Target: Ribonucleases P/MRP subunit Pop8-like domain-containing protein from Agaricomycetes, possibly a single domain of it: MQHPFRSDYHYILLSVSPPNVDALALRKKLQDALTQSFGLTSSSIFIDILWIADKGEQFVIRVNKEDGAKLLAAIVAWSDPPRFSLVKESPFLPSLLQEGA

Starting nanobody (VHH), numbered sequentially along the chain: QVQLVESGGGVVQAGGSLRLSCAASGSTDNILSMAWYRQAPGNVRRLVAAIEVADDSTNYEDSVRGRFTISRDNAENTVSLQMNSLKPEDTAIYYCNVYSRTSRPYQLEASWGQGTQVTVSS

In silico complex, binder last:
Amino acid sequence: MQHPFRSDYHYILLSVSPPNVDALALRKKLQDALTQSFGLTSSSIFIDILWIADKGEQFVIRVNKEDGAKLLAAIVAWSDPPRFSLVKESPFLPSLLQEGA
Amino acid sequence: QVQLVESGGGVVQAGGSLRLSCAASGSTDNILSMAWYRQAPGNVRRLVAAIEVADDSTNYEDSVRGRFTISRDNAENTVSLQMNSLKPEDTAIYYCNVYSRTSRPYQLEASWGQGTQVTVSS
């Protein structure tokens, strides 16, 4: 029998500057970065925004496990505003939502 | 809103086993993750094990890996922690935790149980 568990998702906490609470705008810019780095075939990459901070300075996304490295590479290469930075990543959502405040 | 009820704590000798259970009720359709944390006297609450509802993937703190197993029953919205080969350093209050989506988009809510004491004597 095959291993019954596998991680299909990756969770990423990003900061964004300037802050933005508009999920559609955030998703669009992440997709623009992916397209710039990897071309139009990246247009099918699933980006699920789970949480946005009240002031819009940070947000959490869920992506397929195999797409995490592409997304992170794309935001590093992206030179236009808004600027995205990796804060934390984890296969487990609670690790990103630790109330560190 | 999710309510959590823990059970299964108690006193056990080193090398023994316990099974903790946590039943979630209320608005359970929006649960994203279920987890166990523990807090030993004088320490902060730390993640012990977690399970992601979307894909049932699991993770464990290094000190319990291989000894503890987290599992979930989809039909019952119950998360369990099987604790084997218990050691005195596992003595703590164990808390059930859930993160859920709320009715407001892009917001999450943490729910916590009241905790159940596990005491491992030598």
């Amino acid at each position: 029998m095959q291993h019954p568990f596998r991680s299909d998702y990756h969770y990423i906490l990003l900061s964004v500057s300037p802050p933005n609470v508009d999920a559609l705008a955030l998703r669009k810019k992440l997709q623009d970065a992916l397209t710039q780095s990897f071309g139009l075939t990246s247009s099918s990459i699933f980006i699920d925004i789970l949480w946005i901070a009240d002031k819009g300075e940070q947000f959490v996304i869920r992506v397929n496990k195999e797409d995490g490295a592409k997304l992170l590479a794309a935001i590093v290469a992206w030179s236009d505003p808004p600027r995205f930075s990796l804060v934390k990543e984890s296969p487990f959502l609670p690790s990103l939502l630790q109330e560190g405040a | 809103q999710v309510q959590l009820v823990e059970s299964g704590g108690g006193v056990v000798q080193a090398g023994g086993s316990l099974r903790l259970s946590c039943a979630a009720s209320g608005s359970t359709d929006n649960i994203l993750s279920m987890a166990w944390y523990r807090q030993a006297p004088g320490n902060v609450r730390r993640l012990v094990a977690a399970i992601e509802v979307a894909d049932d993937s699991t993770n464990y703190e290094d000190s319990v890996r291989g000894r503890f197993t987290i599992s979930r029953d989809n039909a019952e919205n119950t998360v369990s922690l099987q604790m084997n080969s218990l050691k005195p350093e596992d003595t703590a209050i164990y808390y059930c935790n859930v993160y859920s989506r709320t009715s407001r988009p892009y917001q999450l809510e943490a729910s916590w149980g009241q905790g159940t004491q596990v005491t491992v004597s030598s």

All structures and binding outcomes described here came from prediction, and none was measured.

## Step 1: T58I

The first edit, T58I, replaced a threonine in the binder's CDR2 that had no steady contact with the target. Predicted affinity was essentially unchanged, and the starting design remained the baseline, the best design so far. I58 only grazed target F92, probably too lightly for the added hydrophobic surface to matter.

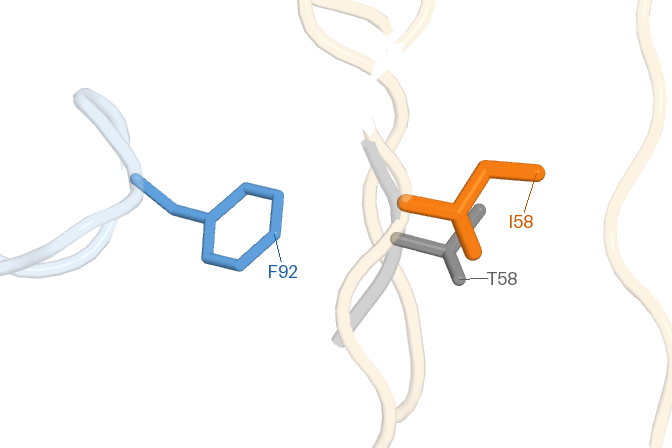
Binder edit T58I beside target F92, with the old side chain in gray, the new one in orange and target residues in blue. Throughout, dashed lines are the polar contacts of just the one model drawn; a bond that most other predictions lack is treated as absent in the text.

## Step 2: S33T+Y106N

S33T+Y106N altered two binder loops. In CDR1, S33 had packed against target P94. In CDR3, Y106 had rested on target A23, I49, W51 and I52, and its backbone had formed a hydrogen bond with that of I52.

The modelled interaction became much weaker, and the pair was dropped. The variant could not be placed on the target with confidence. Asparagine may have been too small and polar for the hydrophobic patch, or threonine's branch may have crowded P94, but the two effects could not be separated.

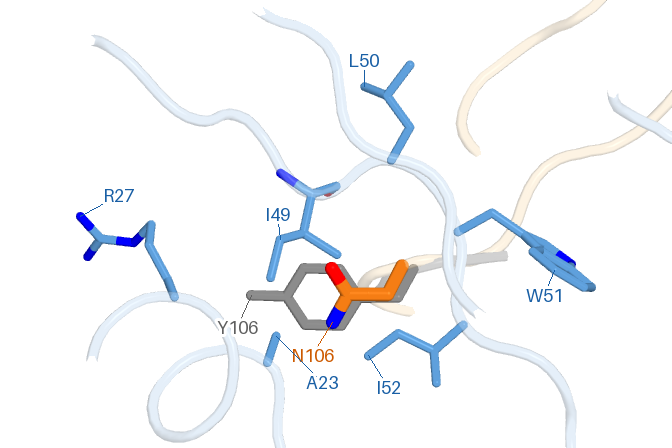
Binder edit Y106N with target A23, R27 and I49 through I52.

## Step 3: Y106W

Y106W, made alone, put a larger aromatic ring in place of the binder tyrosine that lay against target A23, I49, W51 and I52. Predicted affinity fell sharply, so the baseline was retained. No reliable pose emerged. Aromatic character alone was evidently insufficient, and the bulkier indole may not have fitted while the backbone stayed paired with target I52.

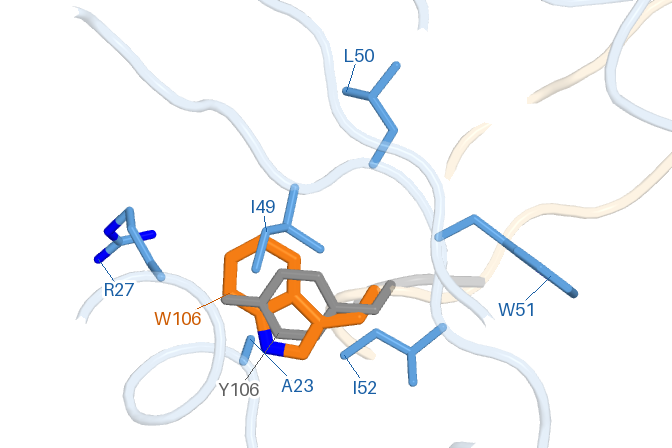
Binder edit Y106W among target A23, R27, I49, L50, W51 and I52.

## Step 4: L32Y+N59S

L32Y+N59S changed binder L32 in CDR1, which had touched target L93, and N59 in CDR2, which had touched target F92. The modelled interaction was weaker, and neither edit was kept.

The variant's position on the target was uncertain, leaving no new contacts to interpret. Tyrosine could have disrupted the leucine-to-leucine packing, and the shorter serine could have fallen short of F92. Either or both may have been responsible.

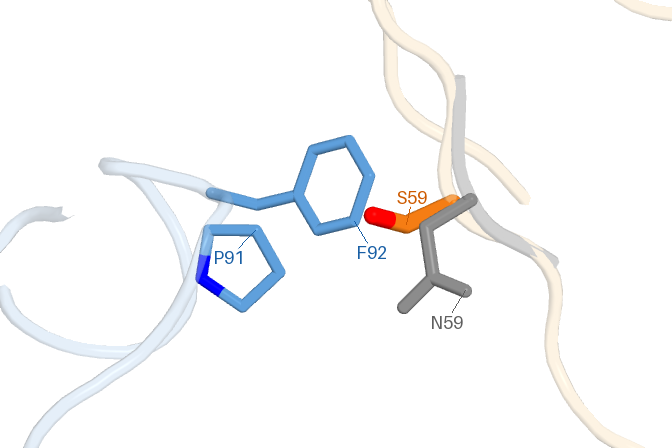
Binder edit N59S, overlaid on the baseline pose, near target P91 and F92.

## Step 5: S57I

Binder S57 in CDR2 had packed against target S7, and S57I exchanged it for a branched hydrophobic residue. Predicted affinity stayed about level, and the baseline did not change. I57 packed against target F92 instead, while binder D55 lost its packing on target Y9. The new nonpolar contact may simply have offset what was given up.

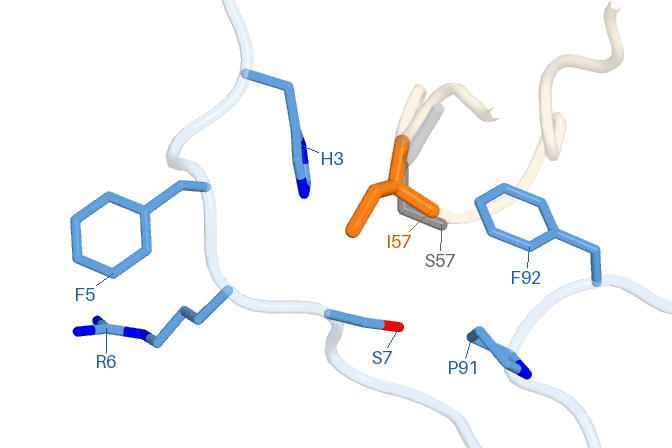
Binder edit S57I with target H3, F5, R6, S7, P91 and F92.

## Step 6: S33G

S33G removed the small binder side chain that had sat against target P94. The result was a much weaker modelled interaction, and the edit was discarded. The prediction gave no dependable pose. Glycine probably left a gap at the proline, and its greater backbone freedom may also have loosened CDR1.

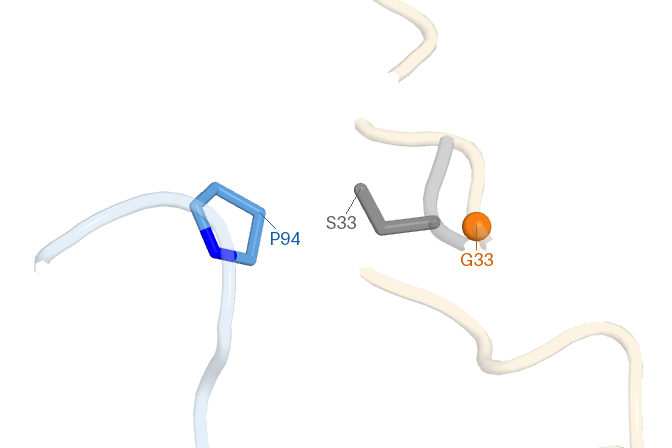
Binder edit S33G next to target P94.

## Step 7: S57A

S57A took only the hydroxyl from the binder serine that had contacted target S7. Predicted affinity was higher, and this variant became the baseline.

A57 brushed target F92, and binder E52 gained packing on target L93. In CDR3, binder Y99 lost its hydrogen bond to the backbone of target L97, and binder L108 lost contact with the same residue. These mixed changes did not clearly explain the gain. Since isoleucine had been neutral, a small nonpolar residue may have let CDR2 settle more closely against the target.

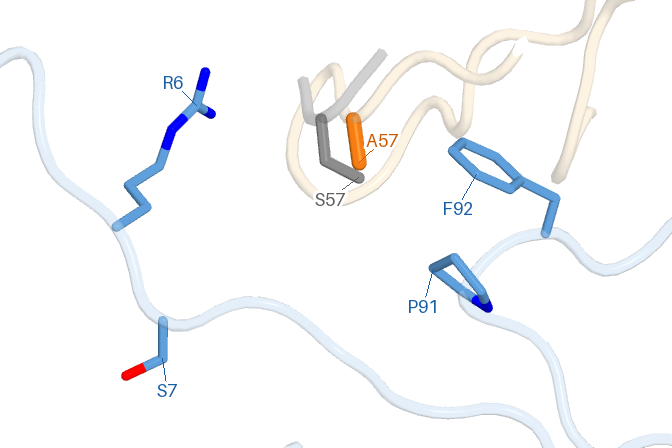
Binder edit S57A with target R6, S7, P91 and F92.

## Step 8: S33Y

S33Y introduced a large ring where the binder's serine had met target P94. The modelled interaction weakened, and the S57A baseline stood.

Y33 packed against target L93 and P94, but the nanobody shifted. Binder L47 and A50 came onto target F92, whereas binder L32 left L93, and binder E52 lost both its packing on F92 and its hydrogen bond to the L93 backbone. The ring apparently made room for itself at the expense of existing contacts. Together with the glycine result, this suggested that position 33 needed a side chain, but a small one.

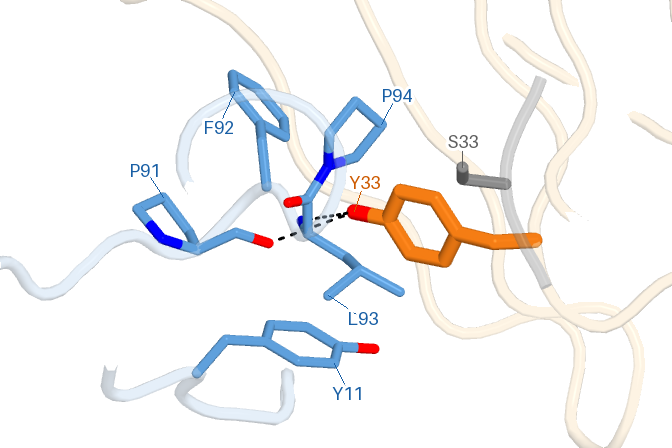
Binder edit S33Y with target Y11 and P91 through P94.

## Step 9: S33G+R101M

S33G+R101M combined glycine at the binder's contact with target P94 and an uncharged replacement for R101 in CDR3. In this baseline, the arginine had lain near the like charge of target R62.

Predicted affinity was far lower, and the pair was not carried forward. No trustworthy binding arrangement was obtained. S33G alone had caused a similarly large drop on the starting design, so this step revealed little about methionine or the value of relieving the charge repulsion.

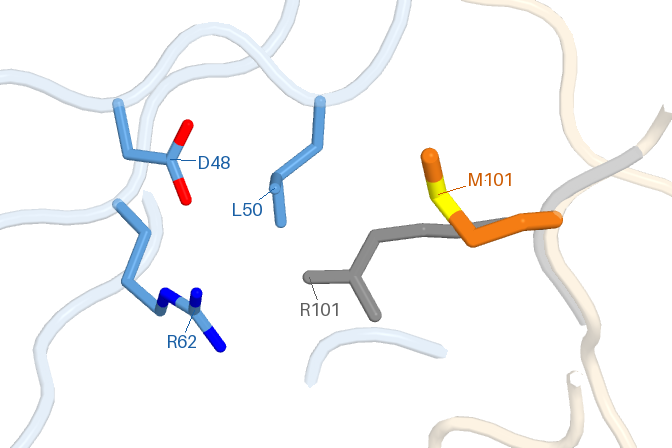
Binder edit R101M near target D48, L50 and R62.

## Step 10: E52M

E52M replaced a CDR2 glutamate that had packed against target Y11, F92 and L93 and formed a hydrogen bond with the L93 backbone. The modelled interaction grew stronger, and E52M joined S57A in the baseline.

M52 kept the packing on the same target residues without the hydrogen bond. Their aromatic and aliphatic side chains offered no positive charge to balance a glutamate. Methionine, with similar reach and flexibility, probably filled the space without the cost of stripping water from a carboxylate.

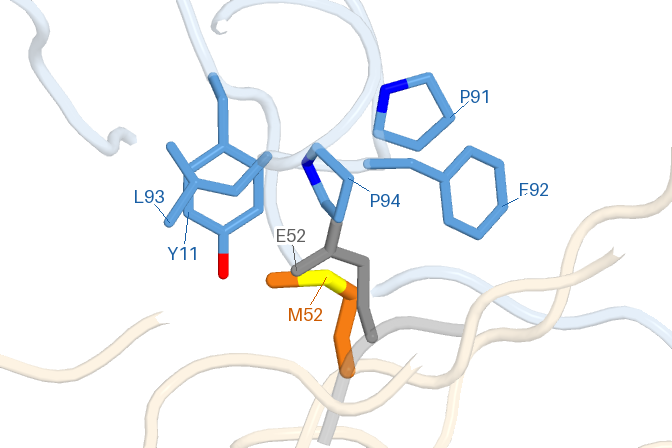
Binder edit E52M with target Y11, P91, F92, L93 and P94.

## Step 11: L32K

L32K placed a positive charge at the CDR1 position where the binder's leucine had packed against target L93. A large fall in predicted affinity followed, and the edit was set aside.

K32 made only marginal contact with L93, and the pose moved. Binder L108 regained target L97, but binder D55 lost a hydrogen bond to the target Y9 backbone, A57 came off target F92, and R101 lost its salt bridge to target D48. A charged residue was probably a poor partner for L93, and the leucine may have helped hold the other loops in place.

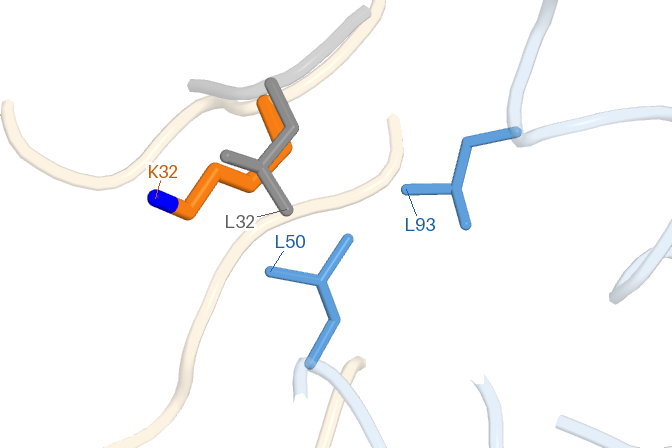
Binder edit L32K beside target L50 and L93.

## Step 12: R101Y

In the current baseline, binder R101 formed a salt bridge with target D48 while lying close to target R62. R101Y exchanged it for a neutral aromatic residue. The modelled interaction was much weaker, leaving the baseline as it was.

Y101 packed against target L50 but could not form the salt bridge. The attraction to D48 appeared to be worth more than the new packing and the relief from R62 combined.

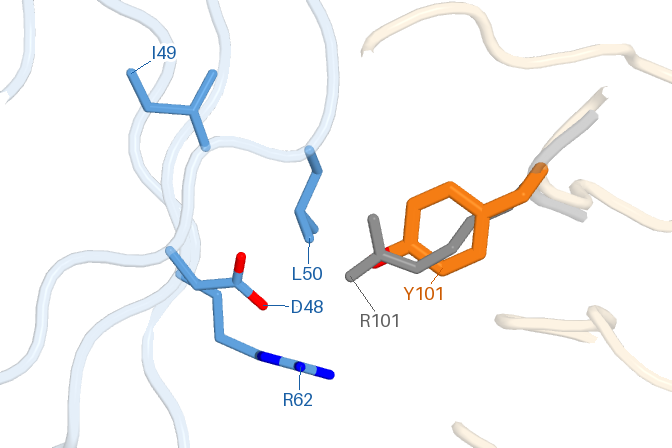
Binder edit R101Y with target D48, I49, L50 and R62.

## Step 13: R101K+Y106I

R101K+Y106I changed two CDR3 residues. Binder R101 had paired with target D48 near R62, and Y106 had covered target A23, I49, W51 and I52 while bonding to the I52 backbone. Predicted affinity was lower, and the variant was not adopted.

K101 preserved the salt bridge and added packing on target L50. I106 touched target I49 and L50, but lost A23, W51, I52 and the backbone hydrogen bond. Binder L32 and L108 also gained contact with L50, and binder Q107 formed a hydrogen bond with W51. These additions apparently did not make up for the tyrosine's contacts, although a cost from lysine could not be excluded.

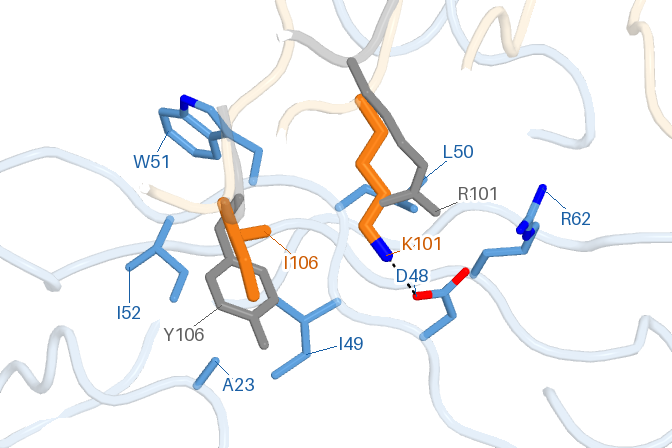
Binder edits R101K+Y106I with target A23, D48 through I52, and R62.

## Step 14: D56T+Y106L

D56T+Y106L altered binder D56 in CDR2, which had no steady target contact, along with the tyrosine that spanned target A23, I49, W51 and I52. The modelled interaction weakened greatly, and both edits were dropped.

T56 likewise had no steady contact, and L106 retained only I49, without the backbone hydrogen bond to I52. Binder L108 gained target L50, while binder D55 lost its hydrogen bond to the target Y9 backbone. Poorer coverage at position 106 was a plausible cause, but D56T may also have disturbed its neighbor D55.

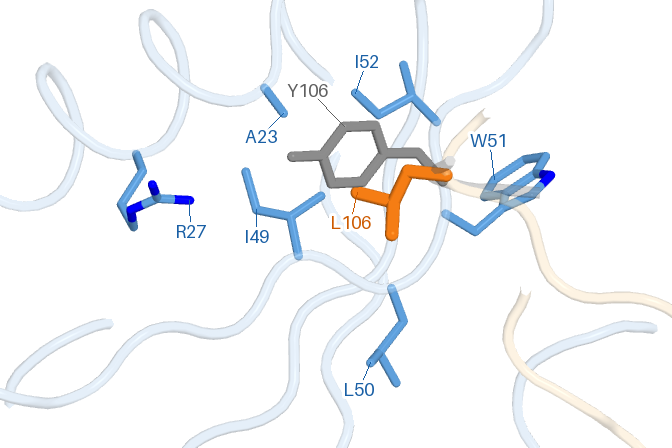
Binder edit Y106L with target A23, R27 and I49 through I52.

## Step 15: T58Y

T58Y enlarged a binder residue that, in this baseline, only skimmed target F5 and F92. Predicted affinity showed no clear change, and the baseline was kept. Y58 extended toward target H3 and P4 as well, but all its contacts remained faint. As with isoleucine earlier, the position seemed too peripheral for added bulk to help.

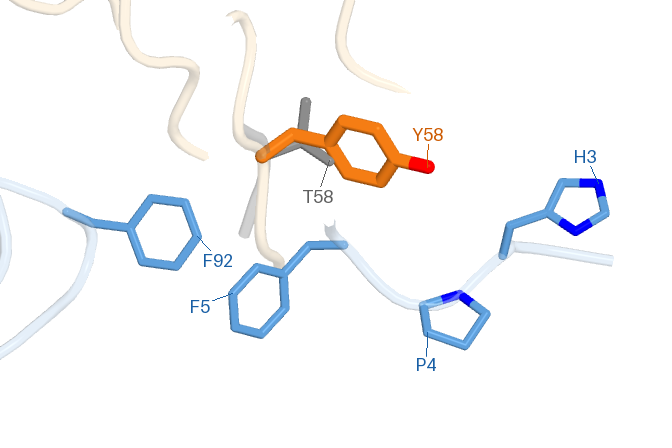
Binder edit T58Y near target H3, P4, F5 and F92.

## Step 16: A50V+T58I

A50V+T58I changed two lightly engaged CDR2 residues. Binder A50 had just reached target P94, and T58 had grazed target F5 and F92. The modelled interaction became stronger, and both edits entered the baseline.

V50 packed against target F92 and P94, whereas I58 still made only slight contact with F92. Valine's extra methyl groups may have filled a gap beside the two rings. The neutral result for T58I in step 1 was consistent with this reading, but that step used a different baseline and A50V was never tested alone, so the gain could be assigned only to the pair.

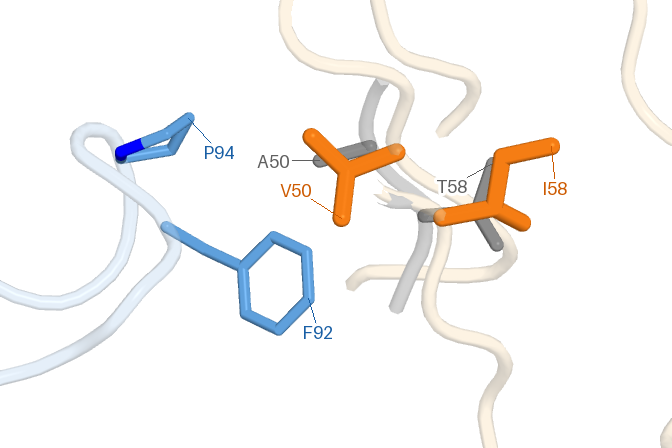
Binder edits A50V+T58I with target F92 and P94.

## Final design and target preferences

The best design carried A50V+E52M+S57A+T58I, all in CDR2. Its predicted affinity was far higher than that of the start, and its interface was modelled with confidence.

Final sequence: QVQLVESGGGVVQAGGSLRLSCAASGSTDNILSMAWYRQAPGNVRRLVAVIMVADDAINYEDSVRGRFTISRDNAENTVSLQMNSLKPEDTAIYYCNVYSRTSRPYQLEASWGQGTQVTVSS

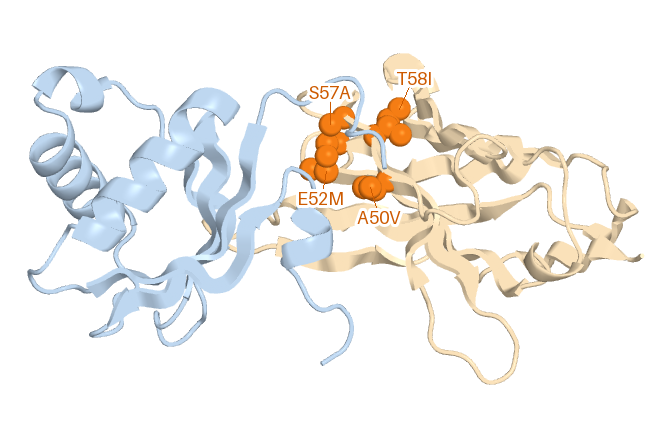
The whole final complex, with the target in pale blue, the binder in pale orange and the side chains that differ from the start as orange spheres.

The predictions favored closely fitted, mostly nonpolar side chains around the target's F92, L93 and P94 and the nearby Y11. Binder M52 and V50 supplied this packing, supported by L32 on L93, a small S33 on P94, and N59 and a compact A57 on F92. Position 58 tolerated threonine, isoleucine and tyrosine. Binder D55 bonded to the backbone of target D8 and Y9, and Y99 covered target P94 and L97, but neither was varied.

Along the target strand from D48 to I52, the predictions favored a positive residue at binder position 101 to pair with D48, despite the nearby R62. They also favored tyrosine at 106, lying across A23, I49, W51 and I52 with its backbone bonded to I52; every variant that replaced it had lower predicted affinity. The features to avoid, on these predictions, were charge at binder positions 32 and 52, glycine or a bulky ring at 33, and new packing gained by giving up the D48 salt bridge or the contacts of Y106.